User: The target is a bacterial flavoprotein domain-containing protein.

Target sequence: MFDILVLLPCTGNTIAKLANGITDTPALMAAKAHLRNNRPLLISLSTNDALGMNMKNIGILMNTKHIFFIPFAQDNPGKKPNSMISHTELLIPSIEAALEGRQIQPVIGGAPCVE

Starting nanobody, numbered sequentially: DVQLVESGGGLVHPGGSLRLSCAASGRGFSNFPMGWFRQAPGKDREFVAAIDASGGTTYYADSVQGRFTISRDNDKNSVYLQMNSLKPEDTAVYYCAALEFRPLEGMMGVRAYWGRGTQVTVSS

Modelled complex:
Amino acid sequence: MFDILVLLPCTGNTIAKLANGITDTPALMAAKAHLRNNRPLLISLSTNDALGMNMKNIGILMNTKHIFFIPFAQDNPGKKPNSMISHTELLIPSIEAALEGRQIQPVIGGAPCVE
Amino acid sequence: DVQLVESGGGLVHPGGSLRLSCAASGRGFSNFPMGWFRQAPGKDREFVAAIDASGGTTYYADSVQGRFTISRDNDKNSVYLQMNSLKPEDTAVYYCAALEFRPLEGMMGVRAYWGRGTQVTVSS
């Protein structure tokens, strides 16, 4: 039994299935089992429709106990306005925060911002 | 199993310095990211600092940034926390942690190993 399970990368399809209780892959089955044992699940989001159809599903998951996110942001707001991707360089601190039951902050936009 | 033993805690006056050490036994230390957590009485355990396996990237909680420095010596299987400009708010039991990553299909499993902790007290 792992202390933390990380969905890396977590695609839009995986996000939608997880938010709606679908467990038709080994990763989704493992995630469900992990959460039922009250152990943290860490999501490394990577999807083109985060701000589109999947925004609802992301909202469900962010409001779910024991689910934590590696901070994420729009990767190319000018050319891919709905796309978001996780800051994978923050994997280790995200795991450390999840081990204490805490969502690392800021969870959205944690990318470097020019002034 | 990996075993972690912290040392170097003690009583220090505000503004002072202390260096914590964490000795690891077991295989694979050089492959494990390491970190320090602390827990004050009546409070939740909180993240302090982390370092990747190679030692190239470090991470710090905002409350310790600029005052604490994490480092590692893979030849000695040890991780260190240099604590400068100590404040009474830094009083806590400090725990060393190691992360073991296990790749799986479509995901990654993580096991955390914890030391027993070392007491740091910052008091006048």

Reply: All structures and binding effects discussed here are computed predictions, not measurements.

User: Would you keep the variant with binder edits M108->I and R111->K, or drop it?

Reply: Keep it; predicted binding improves, making this the parent sequence. In CDR3, I108 retains the backbone hydrogen bond to target V6, but its branched side chain rests on target L8 instead of V6 and L91. K111 touches target F2 as arginine does, and binder A50 gains contact with target E96. Neither edit can be credited separately.

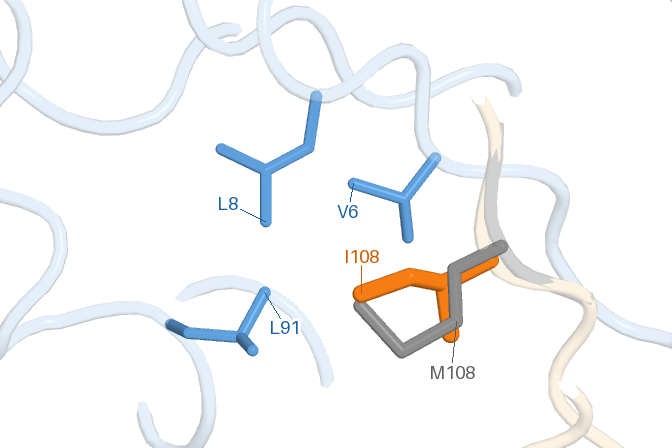
M108->I beside target V6, L8 and L91, with the old side chain gray, the new one orange and target residues blue. Dashes in these pictures mark polar contacts in a single prediction; the text follows the consensus of the predictions, so the two can differ.

User: What's the likely effect of G109->L?

Reply: Likely no real change in binding, so the parent sequence stays. This CDR3 glycine only grazes the target, whereas leucine lies against target F2 and L5. Binder L104 loses F2, however, so one hydrophobic contact may simply replace another.

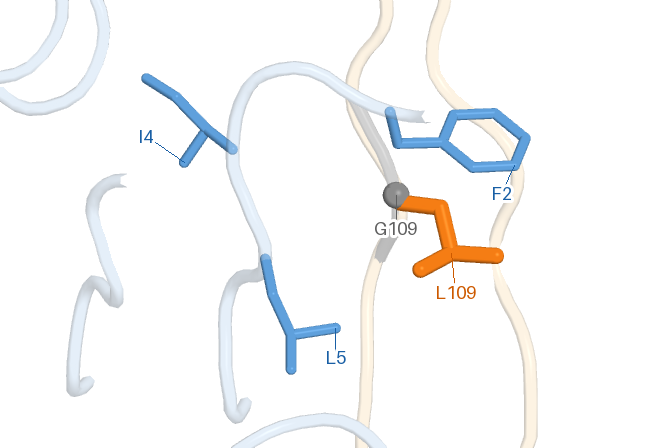
G109->L beside target F2, I4 and L5.

User: Where does the variant with A50->Y, F101->L and R102->F stand relative to the parent sequence?

Reply: Behind it in predicted binding. In CDR2, Y50 adds target I92 to its E96 contact, but binder Y59 loses I92. In CDR3, L101 gives up phenylalanine's packing against target L91 and I95, while F102 still meets target F2. The lost packing may outweigh the gain.

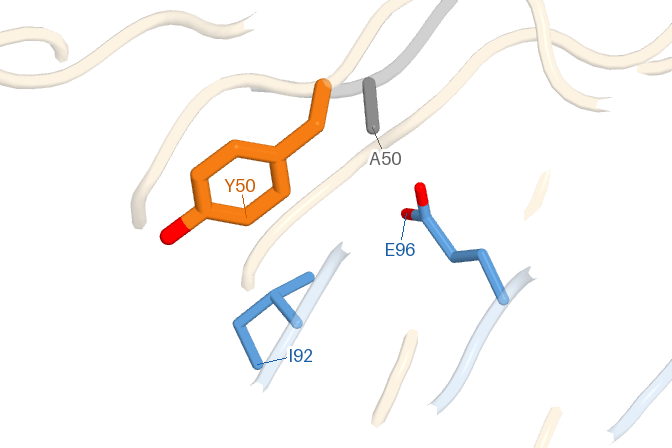
A50->Y beside target I92 and E96.

User: Could A112->H give the binder a tighter hold on the target?

Reply: Yes, a tighter hold is predicted, and the edit joins the parent sequence. This CDR3 position keeps its backbone hydrogen bond to target D3 and shifts its packing from target L99 to E96. Histidine also adds hydrogen bonds to both acidic residues, which alanine's methyl group cannot make. These probably outweigh the contacts lost by binder A50 and L99.

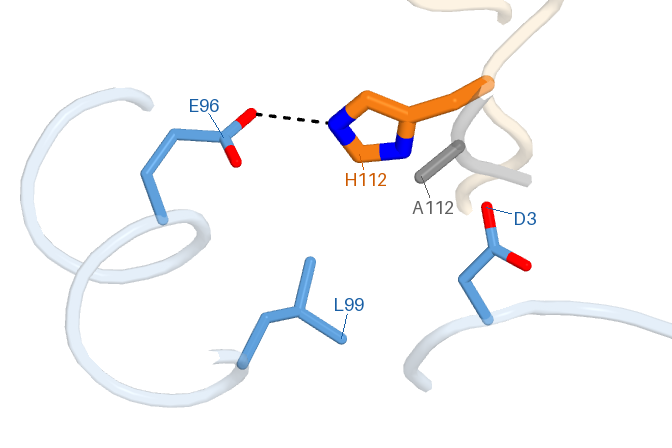
A112->H beside target D3, E96 and L99.

User: In which direction do P33->A and G106->Y push binding?

Reply: Downward, in the predictions. A33 in CDR1 still touches target I92, and Y106 in CDR3 gains a backbone hydrogen bond to target L8. However, binder F47 loses its framework contacts with target E96 and E100, and binder F101 loses target L91, which may explain the decline.

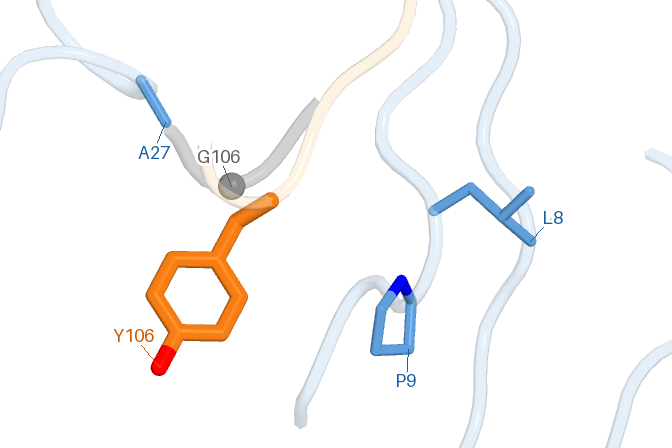
G106->Y beside target L8, P9 and A27.

User: Would you keep the P33->Y variant or drop it?

Reply: Drop it; predicted binding suffers greatly. Tyrosine still meets target I92, but hydrogen bonds disappear from binder F47, Y59 and H112 to target E100, E89 and D3, respectively, though H112 keeps its backbone bond. Replacing compact, rigid proline with a large aromatic residue may disturb how the binder sits.

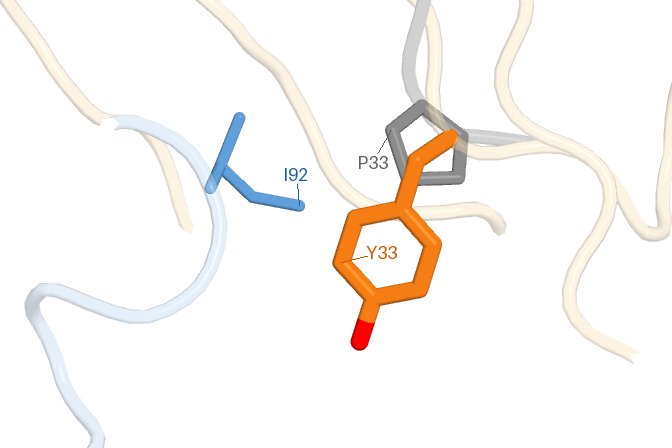
P33->Y beside target I92.

User: What's the likely effect of F101->V with L104->I?

Reply: Likely a large loss in binding. In CDR3, I104 preserves the contact with target F2, but V101 makes no lasting contact where phenylalanine reaches target L91 and I95. Valine may be too short, although the paired edits leave the cause uncertain.

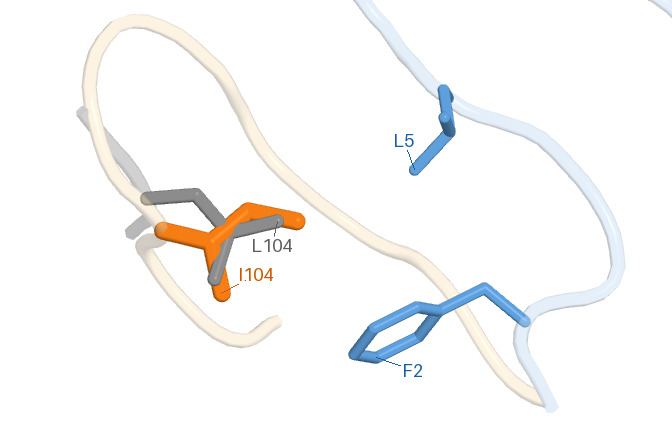
L104->I beside target F2 and L5.

User: Where does F101->L alone stand against the parent sequence?

Reply: Behind it in modelled binding. Leucine loses target L91 and only brushes I95. In this parent sequence, the aromatic ring seems to provide the reach needed for that hydrophobic helix surface.

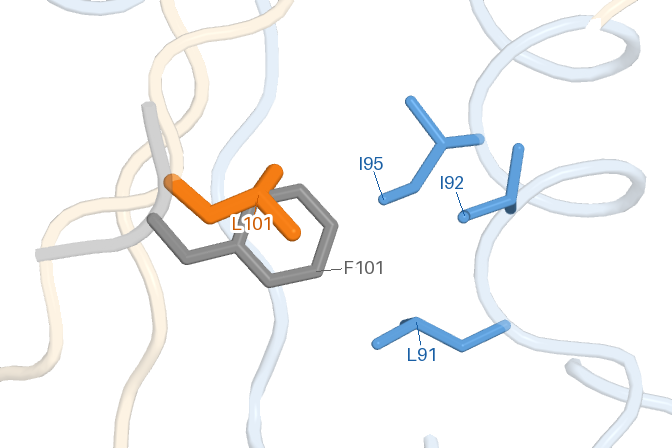
F101->L beside target L91, I92 and I95.

User: Could E105->L, I108->T and G109->Q in CDR3 tighten the hold?

Reply: No, a looser hold is expected. L105, like glutamate, hardly engages the target. T108 keeps the backbone bond to target V6 but loses L8, plausibly because threonine is smaller and more polar. Q109 picks up target F2, while binder L104 loses F2 and binder M107 loses target L7.

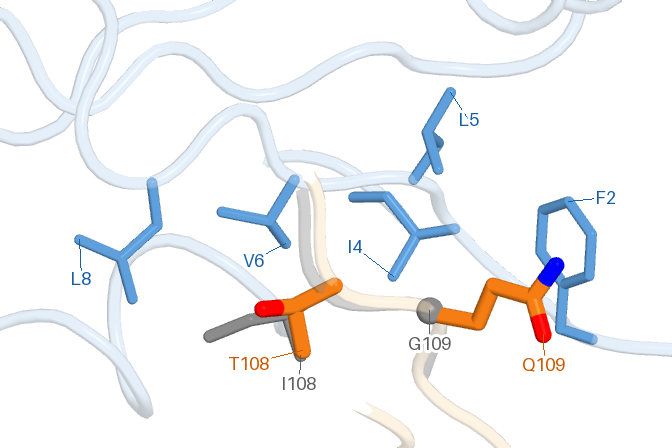
I108->T and G109->Q beside target F2, I4, L5, V6 and L8.

User: In which direction do G109->L and H112->V push binding?

Reply: Downward, as computed. L109 meets target F2 and L5, and V112 rests against target D3 and L99, but histidine's side-chain hydrogen bonds to D3 and E96 vanish. Binder Y59 also loses its bond to target E89. Since G109->L alone is neutral in an earlier parent sequence, losing histidine is the likelier cause.

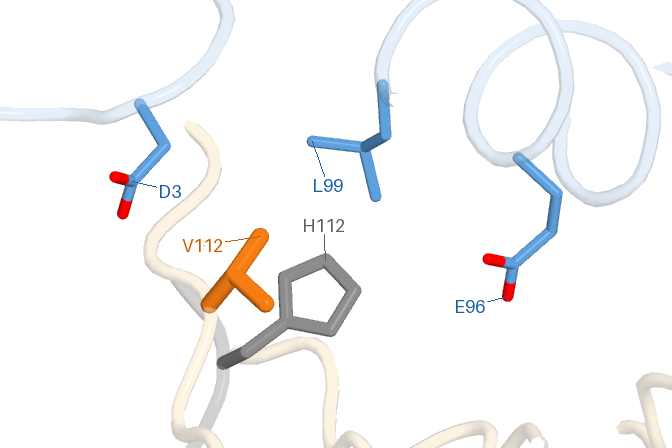
H112->V beside target D3, E96 and L99.

User: Would you keep or drop a variant with only P33->A?

Reply: Drop it; predicted binding suffers. Alanine maintains contact with target I92, yet binder F101 again loses target L91. Proline's rigid ring may help CDR1 support the neighbouring CDR3.

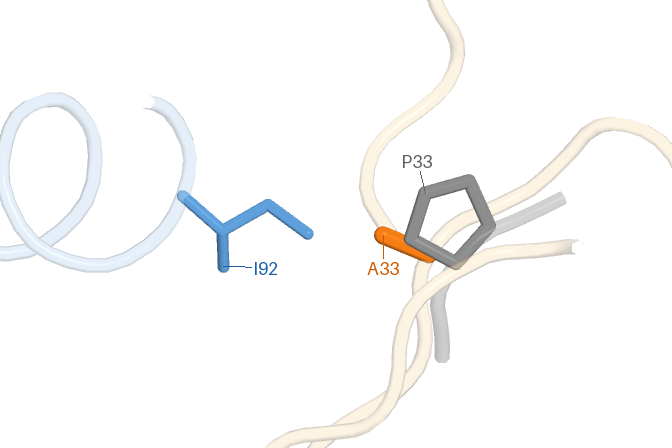
P33->A beside target I92.

User: What's the likely effect of the CDR3 edits L99->P, M107->V and G109->A?

Reply: Likely a steep loss in binding. V107 retains target L5 and L7 but lacks methionine's reach to A27 and A30. A109 takes over target F2 from binder L104. P99, like leucine, scarcely meets the target, but could distort the loop, and binder V110 loses target I95. No single cause is isolated.

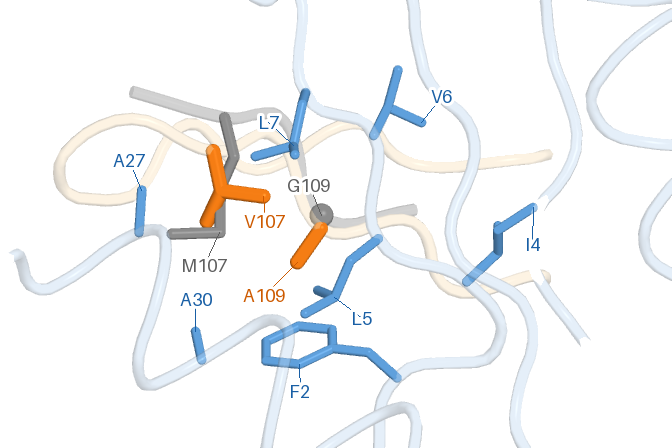
M107->V and G109->A beside target F2, L5, L7, A27 and A30.

User: Where does the variant with Y59->H and R102->T stand relative to the parent sequence?

Reply: About level in predicted binding, so neither edit is carried forward. H59 in CDR2 loses target I92 but preserves the hydrogen bond to the target E89 backbone and the packing against P93. T102 still touches target F2. Retaining most contacts may explain the tolerance.

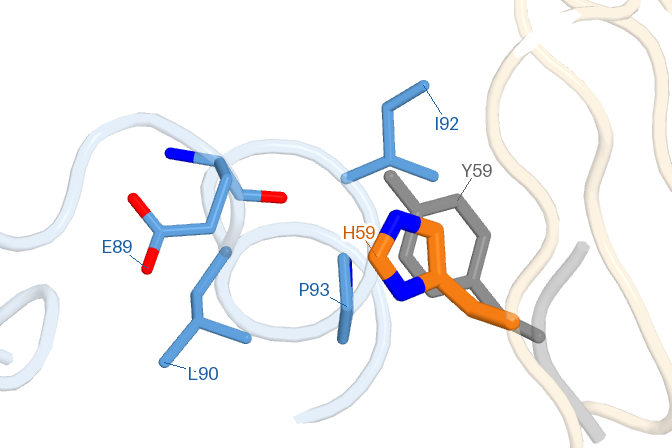
Y59->H beside target E89, L90, I92 and P93.

User: Could L99->I, F101->L and G109->L give the binder a tighter hold?

Reply: Yes, the modelled hold is tighter, and all three enter the parent sequence. I99 remains at the fringe, L101 moves from target L91 and I95 to I92, and L109 settles against target F2. Binder G106 gains a backbone bond to target L8, and binder I108 adds packing against target V6. Meanwhile, binder L104 loses target F2, and binder M107 loses target L7 and A30.

Individually, in earlier parent sequences, F101->L is unfavorable and G109->L neutral. The combination may reseat CDR3 along the target strand, but nothing isolates the role of L99->I.

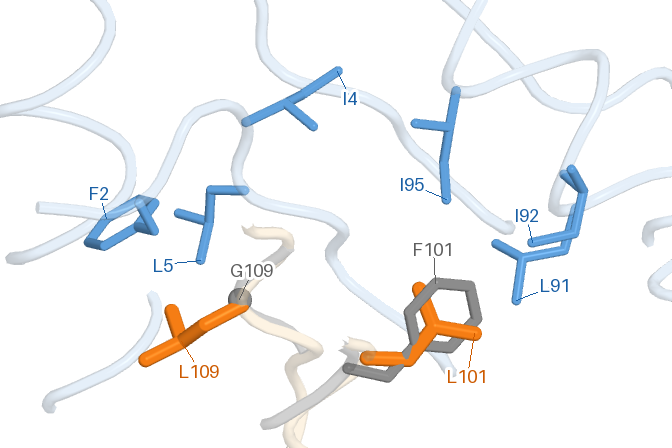
F101->L and G109->L beside target F2, I4, L5, L91, I92 and I95.

User: In which direction do G106->M and L109->G push binding?

Reply: Nowhere much; predicted binding stays put, as does the parent sequence. M106 keeps the backbone bond to target L8 and adds contact with P9. G109 largely releases target F2, but binder L104 recovers it, and binder M107 regains target L7 and A30. These exchanges may balance out.

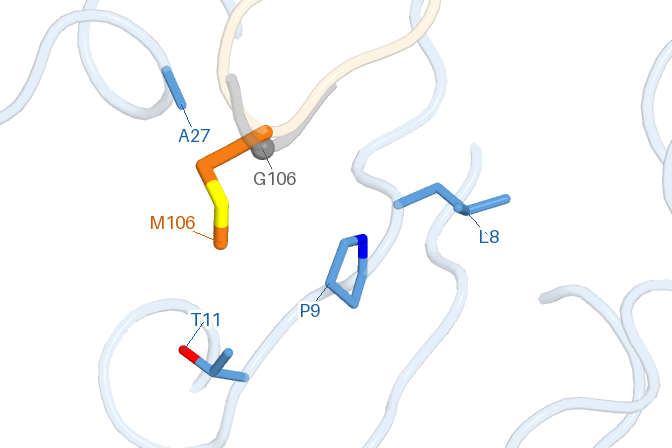
G106->M beside target L8, P9, T11 and A27.

User: Would you keep or drop the variant with P33->N and I108->L?

Reply: Drop it; computed binding weakens. Polar N33 only skims target I92, where proline sits snugly. L108 keeps its bond and packing with target V6 but trades L8 for L91. Either edit could be responsible.

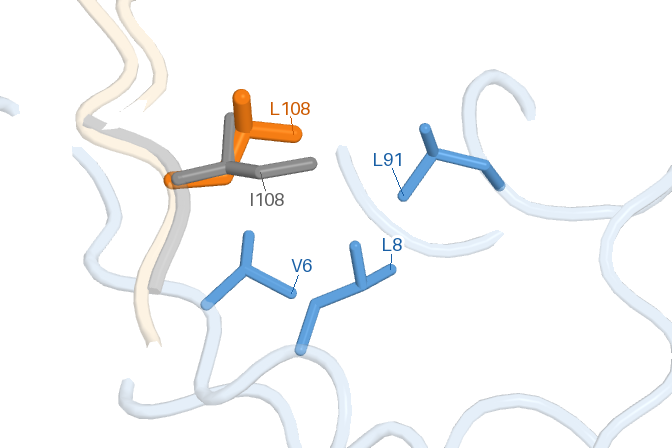
I108->L beside target V6, L8 and L91.

User: Which design is best overall?

Reply: The one carrying L99->I, F101->L, M108->I, G109->L, R111->K and A112->H. It is predicted to bind far better than the starting nanobody, and its interface is modelled with confidence.

Final sequence: DVQLVESGGGLVHPGGSLRLSCAASGRGFSNFPMGWFRQAPGKDREFVAAIDASGGTTYYADSVQGRFTISRDNDKNSVYLQMNSLKPEDTAVYYCAAIELRPLEGMILVKHYWGRGTQVTVSS

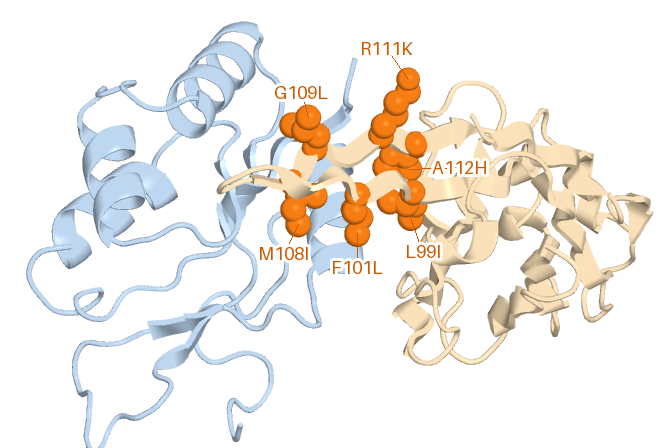
The whole final complex, with the target pale blue, the binder pale orange and side chains that differ from the start as orange spheres.

User: What does this target want from a binder?

Reply: The predictions favor a CDR3 that pairs with the target's strand, using backbone bonds from binder G106, I108 and V110 to target L8, V6, I4 and D3. Around that pairing, they favor long, hydrophobic methionine at binder position 107, isoleucine at 108 reaching target L8, and histidine at 112 bridging target D3 and E96.

Along the target helix, the favored design places binder P33 against I92, the aromatic binder residues F37 and F47 against E96, and a hydrogen-bond donor at binder position 59 near target E89. Binder position 101 appears to need a hydrophobic side chain that reaches this helix: phenylalanine, or leucine when accompanied by I99 and L109. Binder positions 102 and 109 seem more tolerant.

The predictions argue against replacing binder P33 or removing the hydrogen bonding of H112. With less certainty, because these edits come in combinations, they also disfavor proline at 99, valine at 101 or 107, and threonine at 108.